# Designing an antibody against an EndoU domain-containing protein

A lone lysine supplies the only positively charged side chain in the site bound by this modelled antibody Fv. The target is an EndoU domain-containing protein from Pseudomonadota. Every structure and binding outcome here comes from computational prediction, not measurement.

Target sequence: MVHEVGDIATSPSTKWYAQTGTGGVYTSKGDPAKWVAYEVRDGVRMRVVYQPATGKVITAFPDNAPIPPYKPIK

Starting antibody: VH: EVQLVESGGGLVQPGGSLRLSCAASGFTFSRHNMHWVRQATGKGLEWVSGIQLPDVTLYPDSVKGRFTISRENAKNSLYLQMNSLRAGDTAVYYCARIALFVFFNFYGMDVWGQGTTVTVSS VL: DIQMTQSPSTLSASVGDRVTITCRASQSVGSYLAWYQQKPGKAPKLLIYKASSLQSGVPSRFSGSGSGTEFTLTISSLQPDDFATYYCKQDDKPITFGQGTKVEIK

This is the structural model for those sequences.
Amino acid sequence: MVHEVGDIATSPSTKWYAQTGTGGVYTSKGDPAKWVAYEVRDGVRMRVVYQPATGKVITAFPDNAPIPPYKPIK
Amino acid sequence: EVQLVESGGGLVQPGGSLRLSCAASGFTFSRHNMHWVRQATGKGLEWVSGIQLPDVTLYPDSVKGRFTISRENAKNSLYLQMNSLRAGDTAVYYCARIALFVFFNFYGMDVWGQGTTVTVSS
Amino acid sequence: DIQMTQSPSTLSASVGDRVTITCRASQSVGSYLAWYQQKPGKAPKLLIYKASSLQSGVPSRFSGSGSGTEFTLTISSLQPDDFATYYCKQDDKPITFGQGTKVEIK
């Protein structure tokens, strides 16, 4: 779990999506934006929420629920 | 052994440019957020720039538009391009590594180089 | 920007003294505060992260406490190696350092 989350958060191949804001580092209100990834490790799909402005992982857990239509971070 | 070594400091006139380098060794460079911190003689520490994974760059207002942080993961190198230098930019410049994520905790700047000196003088 | 104010700016102490340094943030930073030690001519060294967690290899006489806007670094029994300047740093927002506290021999 912790190893997989660290790998997802630091991997160059991770596909990030905008959970808050429109794809930037900050929201329009000036709050640190949250980016989300869904990545598979050892057969388990992990949901990871990350703030690029602070370098923090906000939450991470296995999640097989339908993925919301988040906007991709380019 | 984990090590960071800065270079590229020197004497430059106001309005000039310098490019600082930081060579990393002993760890997986591409997996770490990296920052520059400066310190004028007899003064405190001042954050100058950060590059957050995957490729997000951060600057305080005092250097925004003048300084550019970058990295070359293949060369284990961090850079700071400094343009439009002012006397107030005179300082020792340190590169610093942010510790890896564990348990959603912040880990601080756990490895620092020894610094490179930039002097901006007429 | 969050302003970090340390007190005192300079502190004179003797070996064996209990030393307390405070750091105040202009806005809450939660627990996202670190303490650094710097000796003359050397790079800073991380002591405490996330307000109260001791970095590996740092002597147990160092401790940190606080949350929100008020934080304290304590040295329970000052040693000769501890005469240095100490900085707090917040990273809940864009990083800012306190102005430093110099601990000098009395």
């Amino acid at each position: 779990m912790v190893h997989e989350v660290g790998d997802i958060a630091t991997s160059p191949s991770t596909k990030w999506y905008a959970q808050t804001g429109t794809g930037g580092v900050y929201t329009s209100k000036g709050d640190p934006a949250k980016w989300v990834a869904y990545e598979v490790r050892d057969g388990v799909r992990m949901r990871v929420v990350y703030q690029p402005a602070t370098g923090k992982v906000i939450t991470a857990f296995p999640d097989n629920a339908p993925i919301p239509p988040y906007k991709p971070i380019k | 052994e984990v090590q960071l070594v800065e270079s590229g400091g020197g004497l430059v006139q106001p309005g000039g440019s310098l490019r600082l380098s930081c060579a990393a060794s002993g760890f997986t460079f591409s997996r770490h957020n990296m920052h520059w911190v400066r310190q004028a003689t007899g003064k405190g520490l001042e954050w100058v720039s950060g590059i957050q994974l995957p490729d997000v760059t951060l600057y305080p207002d005092s250097v925004k538009g003048r300084f550019t942080i970058s990295r070359e993961n293949a060369k284990n190198s961090l850079y700071l391009q400094m343009n439009s230098l002012r006397a107030g930019d005179t300082a020792v410049y340190y590169c610093a590594r942010i510790a890896l994520f564990v348990f959603f905790n912040f880990y601080g700047m756990d490895v620092w180089g020894q610094g490179t000196t930039v002097t901006v003088s007429s | 920007d969050i302003q970090m104010t340390q007190s005192p700016s300079t502190l004179s102490a003797s070996v064996g003294d209990r030393v307390t340094i405070t750091c105040r943030a202009s806005q809450s930073v939660g627990s996202y505060l670190a303490w650094y030690q710097q000796k003359p001519g050397k790079a800073p060294k991380l002591l405490i992260y996330k307000a109260s967690s001791l970095q590996s290899g740092v002597p147990s006489r160092f401790s940190g406490s606080g949350s929100g806007t008020e934080f304290t670094l304590t040295i329970s029994s000052l040693q000769p190696d501890d005469f240095a300047t100490y900085y707090c740093k917040q990273d809940d927002k864009p990083i800012t350092f306190g102005q430093g506290t110099k601990v000098e021999i009395k």

Residues are numbered sequentially along each chain. At the start, that lysine, target K56, pairs with light-chain D92 and rests against light-chain Y32. Heavy-chain R31 engages target D7 and T10, the CDR-H2 loop spreads over target W35, P52 and their neighbours, and two CDR-H3 phenylalanines meet target V2, V57 and A60. Each trial alters the template, the best design so far.

1. What happens when heavy-chain F101G removes a ring from CDR-H3? The design is predicted to bind about as well as before. Neither phenylalanine nor glycine holds a steady contact with the target, so there seems little to lose in this pose. The template keeps F101.

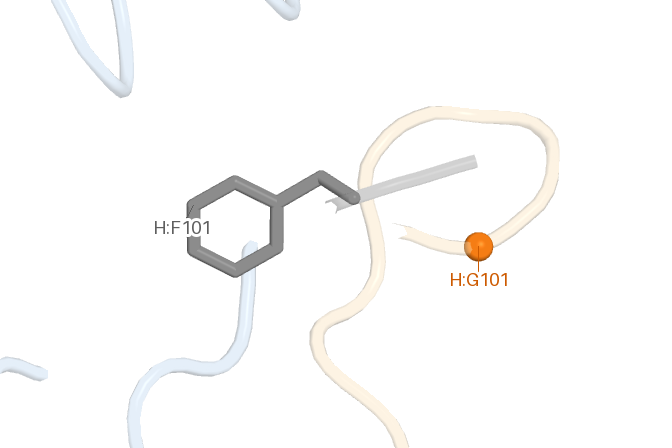
Heavy-chain F101G, with the old binder laid onto the new pose, appears with the old side chain gray and the new orange, while target residues, blue in other close-ups, are too distant to draw. In every panel, a dashed line is a polar contact in that particular model; only those that persist from model to model count as bonds in the text.

2. How does heavy-chain Q52N, a shorter amide in CDR-H2, fare? It is predicted to bind better and enters the template. Glutamine only brushes target Y50 and the stretch from P52 to G55, whereas asparagine hydrogen-bonds to the backbone of target P52. Losing one methylene probably sets the amide at a more suitable distance.

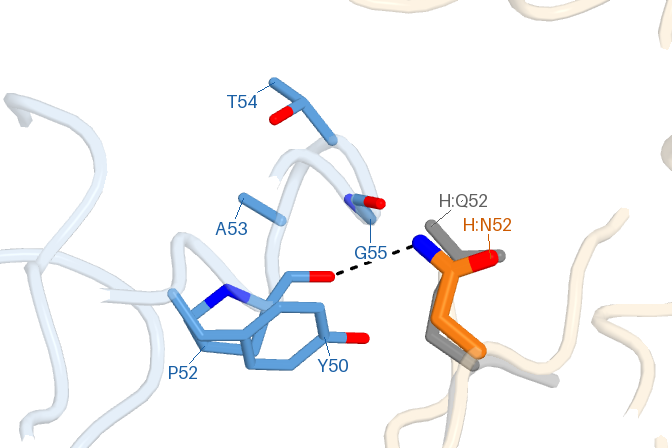
Heavy-chain Q52N is shown with target Y50, P52, A53, T54 and G55.

3. Does lengthening a CDR-L3 acid with light-chain D92E matter? Predicted binding is essentially unchanged. Both acids form a salt bridge with target K56, whose flexible side chain can presumably accommodate either reach. Light-chain D92 stays.

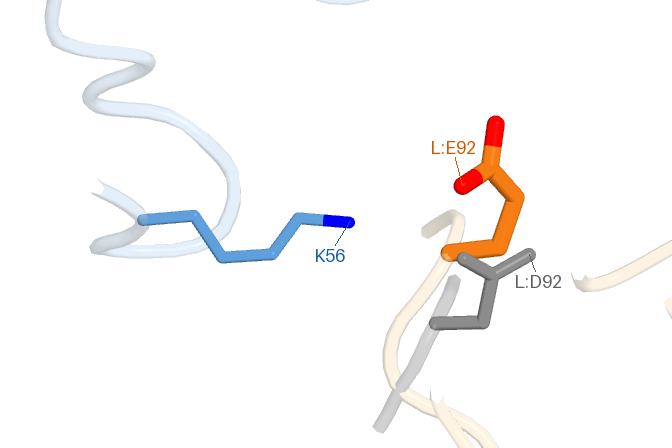
Light-chain D92E is shown beside target K56.

4. What about heavy-chain F103E, which trades a CDR-H3 ring for a charge? This design is predicted to bind better and becomes the template. Phenylalanine lies against target M1, V2 and V5, while glutamate finds no lasting partner, so these contacts do not explain the gain. Perhaps a side chain that prefers water lets the loop settle differently.

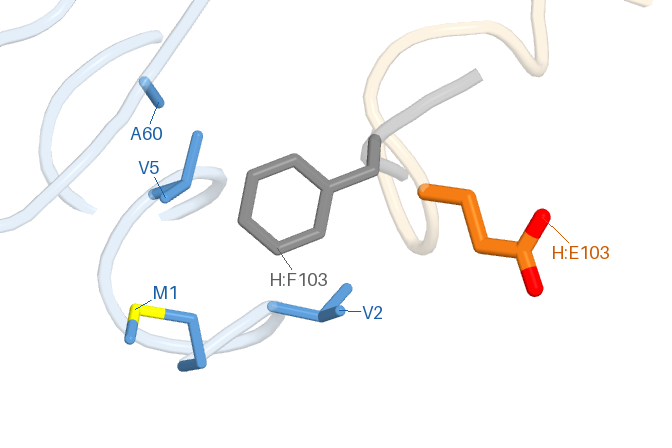
Heavy-chain F103E is shown with target M1, V2, V5 and A60.

5. What does heavy-chain L53F do in CDR-H2? Binding is predicted to stay about level. Like leucine, phenylalanine leans on target T10 and keeps a backbone hydrogen bond to target Y50. Elsewhere, light-chain K93 picks up target P32, while heavy-chain R31 stops packing against target T10 and S11. The swap is not kept.

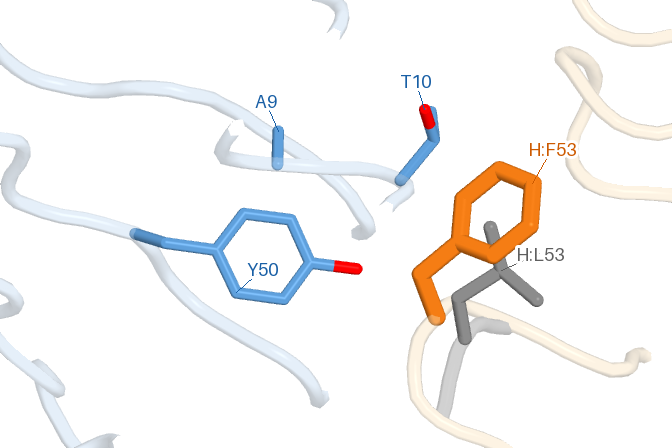
Heavy-chain L53F is shown with target A9, T10 and Y50.

6. And heavy-chain L53V/L58A/V102L, which trims two CDR-H2 side chains and enlarges one in CDR-H3? It is predicted to bind far worse, and the antibody can no longer be placed reliably. In the template, which stands, the two leucines cover target T10 and A53, while heavy-chain V102 has no steady contact. Losing that nonpolar cover may be responsible, but the swaps cannot be judged separately.

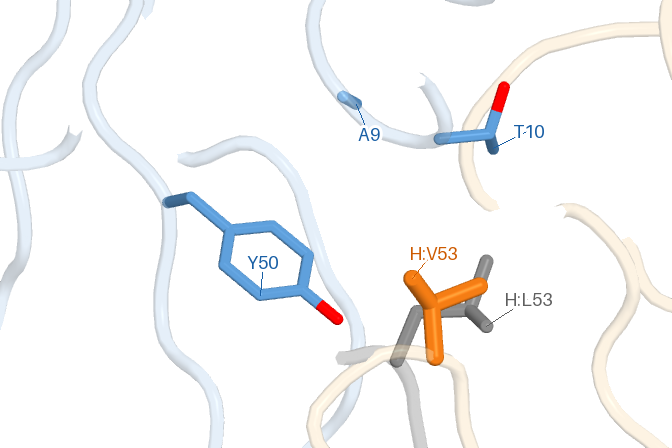
Heavy-chain L53V is shown with target A9, T10 and Y50.

7. Does heavy-chain S30N, in CDR-H1, make a difference? The design is predicted to bind much as the template does. Serine and asparagine both merely graze target T10, suggesting a position at the rim of the interface. Serine remains.

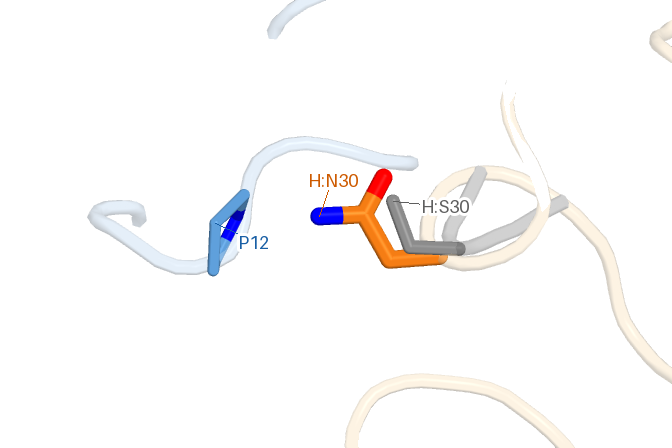
Heavy-chain S30N is shown near target P12.

8. What follows from heavy-chain P54L/F101M/Y107R, spanning CDR-H2 and CDR-H3? This combination is predicted to bind far worse and is dropped. In the template, the proline sits against target W35, the tyrosine against target K56, and the phenylalanine now reaches target V5, G6 and V57. The variant has no trustworthy pose to inspect. Removing proline might loosen the loop, and arginine might repel the lysine, but neither idea is tested alone.

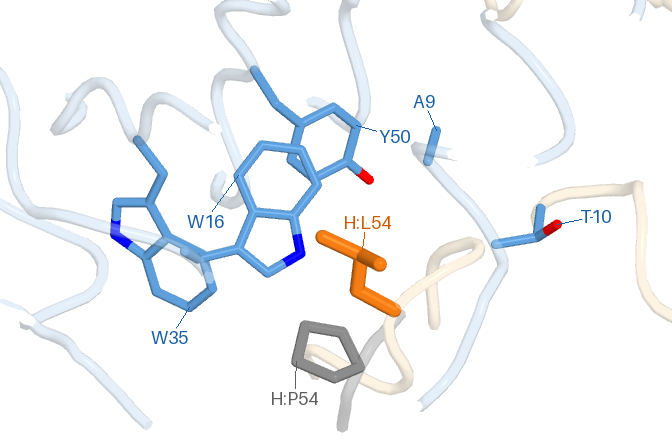
Heavy-chain P54L is shown with target A9, T10, W16, W35 and Y50.

9. What if light-chain D91Q neutralizes a CDR-L3 acid? Predicted binding hardly moves. The aspartate's backbone hydrogen bond to target K56 gives way to glancing contact with target T54 and K56. Neighbouring light-chain D92 gains a backbone hydrogen bond to that lysine, which may compensate. The template keeps D91.

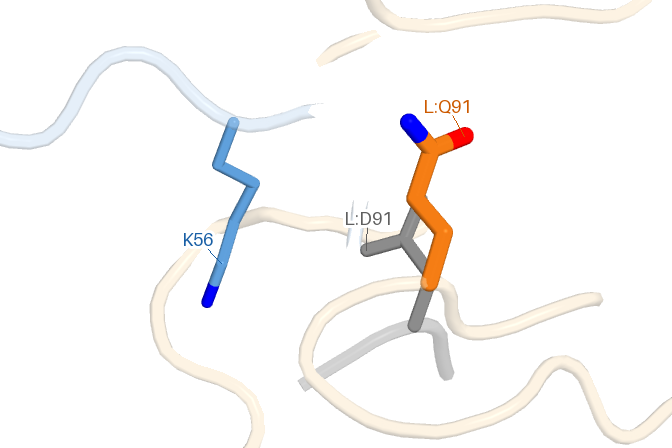
Light-chain D91Q is shown beside target K56.

10. How does removing a CDR-H1 side chain with heavy-chain S30G turn out? It is predicted to bind about equally well. Glycine skims target T10 just as serine does, so the hydroxyl appears to contribute little. The template is unchanged.

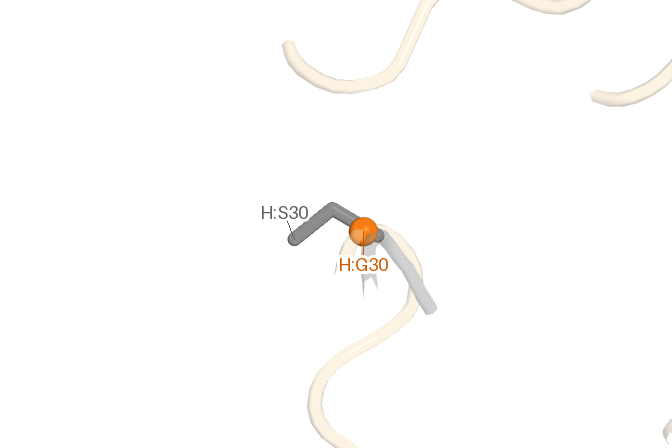
Heavy-chain S30G is shown with no target residue near enough to draw.

11. What comes of heavy-chain S30N/N52H/L53F, across CDR-H1 and CDR-H2? The design is predicted to bind better, and all three swaps enter the template. Heavy-chain H52 keeps asparagine's hydrogen bond to the target P52 backbone and its packing against target G55, adding a bond to the G55 backbone and contact with target T54. The other two positions contact what they did before. Since those swaps are each neutral alone, histidine's flat, polar ring is the likeliest contributor, though it is not tested by itself.

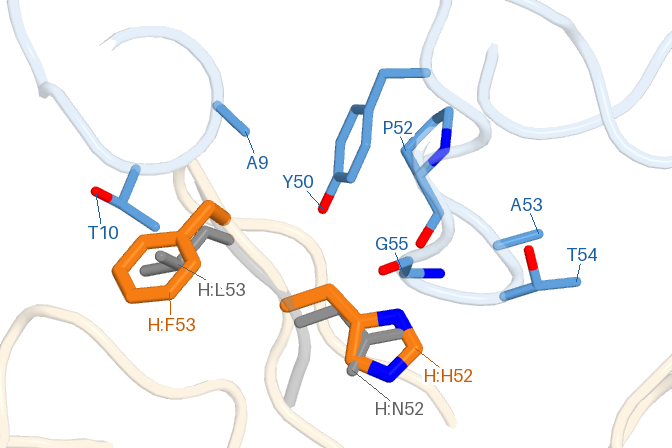
Heavy-chain N52H/L53F is shown with target A9, T10, Y50 and P52 through G55.

12. What is the effect of light-chain Y32P in CDR-L1? Binding is predicted to be about the same. Proline gives up tyrosine's contact with target K56, but light-chain S31 now hydrogen-bonds to that lysine and light-chain K93 forms a salt bridge with target D31. These gains may offset the loss. Tyrosine stays.

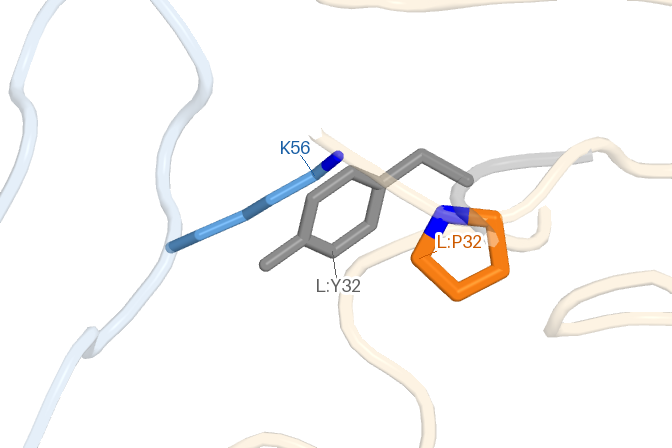
Light-chain Y32P is shown beside target K56.

13. How do heavy-chain F53Y/L100F and light-chain Y32I fare together? The variant is predicted to bind worse and is set aside. Heavy-chain Y53 extends its packing to target A9, S11, W16 and Y50, adding hydrogen bonds to W16 and the S11 backbone. In CDR-H3, F100 reaches target G6 and T10, where leucine has no steady contact. However, light-chain I32 scarcely meets target K56, heavy-chain R31 loses its hydrogen bond to target T10, and heavy-chain L58 leaves target A53. The added bulk may create new contacts at the expense of more useful ones.

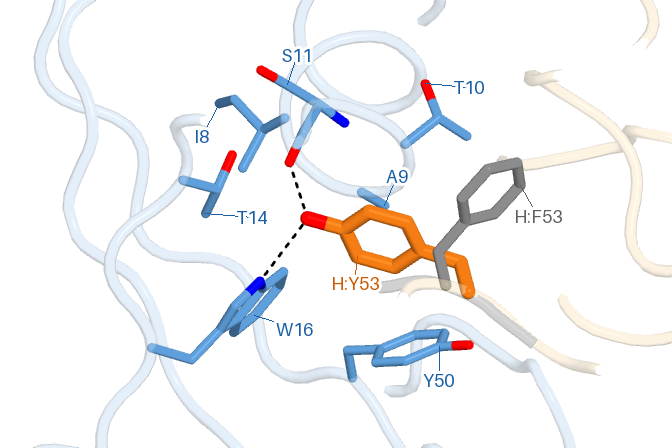
Heavy-chain F53Y is shown with target I8, A9, T10, S11, T14, W16 and Y50.

14. What about heavy-chain H52Q/F53L/F101G, which restores two starting residues and removes a CDR-H3 ring? It is predicted to bind far worse, so the template holds. Glutamine bonds to the target P52 backbone but lacks histidine's hold on target T54 and G55. Leucine preserves the contacts at its position, and glycine loses target G6. Meanwhile, heavy-chain L100 meets target T10, and the salt bridge to target K56 passes from light-chain D91 to D92. Losing histidine plausibly matters, and F101G may cost more now that the ring touches the target.

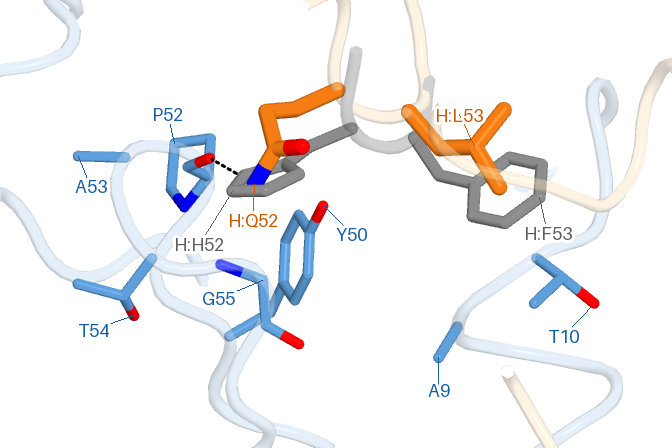
Heavy-chain H52Q/F53L is shown with target A9, T10, Y50 and P52 through G55.

15. Does light-chain S53N, in CDR-L2, shift anything? The design is predicted to bind comparably. Neither small polar residue engages the target steadily, which probably explains the indifference. The swap is not carried forward.

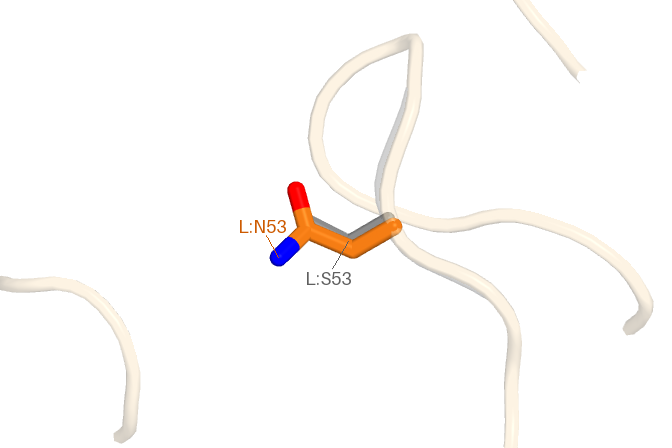
Light-chain S53N is shown with the old binder laid onto the new pose and no target residue near enough to draw.

16. Where does heavy-chain P54L/F101R/Y107F lead? It is predicted to bind far worse, yields no dependable pose and is discarded. The template's proline rests on target W35, its phenylalanine on target G6, and its tyrosine only brushes target K56. Both designs containing P54L fare badly, casting suspicion on that swap, but both also alter heavy-chain F101 and Y107, so the cause remains open.

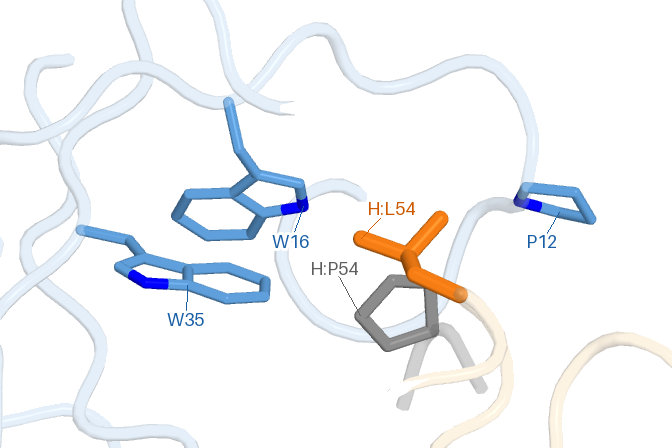
Heavy-chain P54L is shown with target P12, W16 and W35.

The best design is the template from trial 11, which is predicted to bind far better than the start, with a confidently modelled interface. It carries heavy-chain S30N/Q52H/L53F/F103E and an unchanged light chain.

Final antibody: VH: EVQLVESGGGLVQPGGSLRLSCAASGFTFNRHNMHWVRQATGKGLEWVSGIHFPDVTLYPDSVKGRFTISRENAKNSLYLQMNSLRAGDTAVYYCARIALFVEFNFYGMDVWGQGTTVTVSS VL: DIQMTQSPSTLSASVGDRVTITCRASQSVGSYLAWYQQKPGKAPKLLIYKASSLQSGVPSRFSGSGSGTEFTLTISSLQPDDFATYYCKQDDKPITFGQGTKVEIK

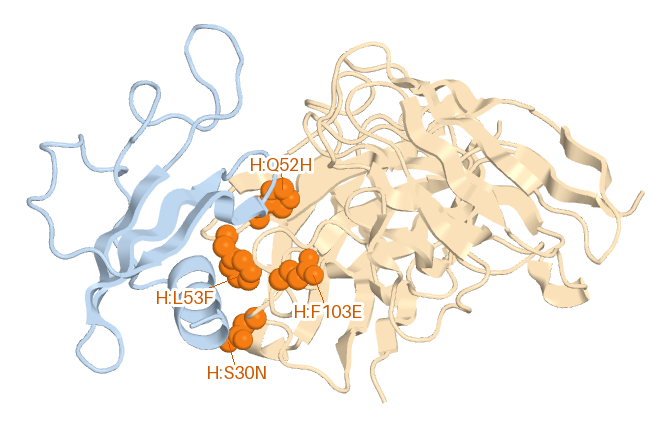
The final complex is shown with the target pale blue, the binder pale orange and the side chains that differ from the start as orange spheres.

What, then, does this target want? The predictions favor a CDR-H2 that hydrogen-bonds to the target backbone at P52 and G55, with histidine at heavy-chain position 52 in the best design. Nonpolar heavy-chain residues surround it: phenylalanine or leucine at 53 on target T10, P54 on target W35, V56 on target V25 and P52, and L58 on target A53. Heavy-chain R31 supplies a positive charge for target D7 and a hydrogen bond to target T10.

In CDR-H3, the favored design places F101 against target G6, F104 against target V5 and A60, and the N105 amide at the target V57 backbone, with glutamate preferred to phenylalanine at 103. Target K56 is met by light-chain D91 and Y32, although the predictions tolerate replacing either when a neighbour takes up the contact.

The predictions argue against combinations that shrink heavy-chain residues 53 and 58, replace P54, F101 and Y107 together, or give up H52 along with the rings at 53 and 101. They also discourage adding bulk where the new contacts come with the loss of established ones.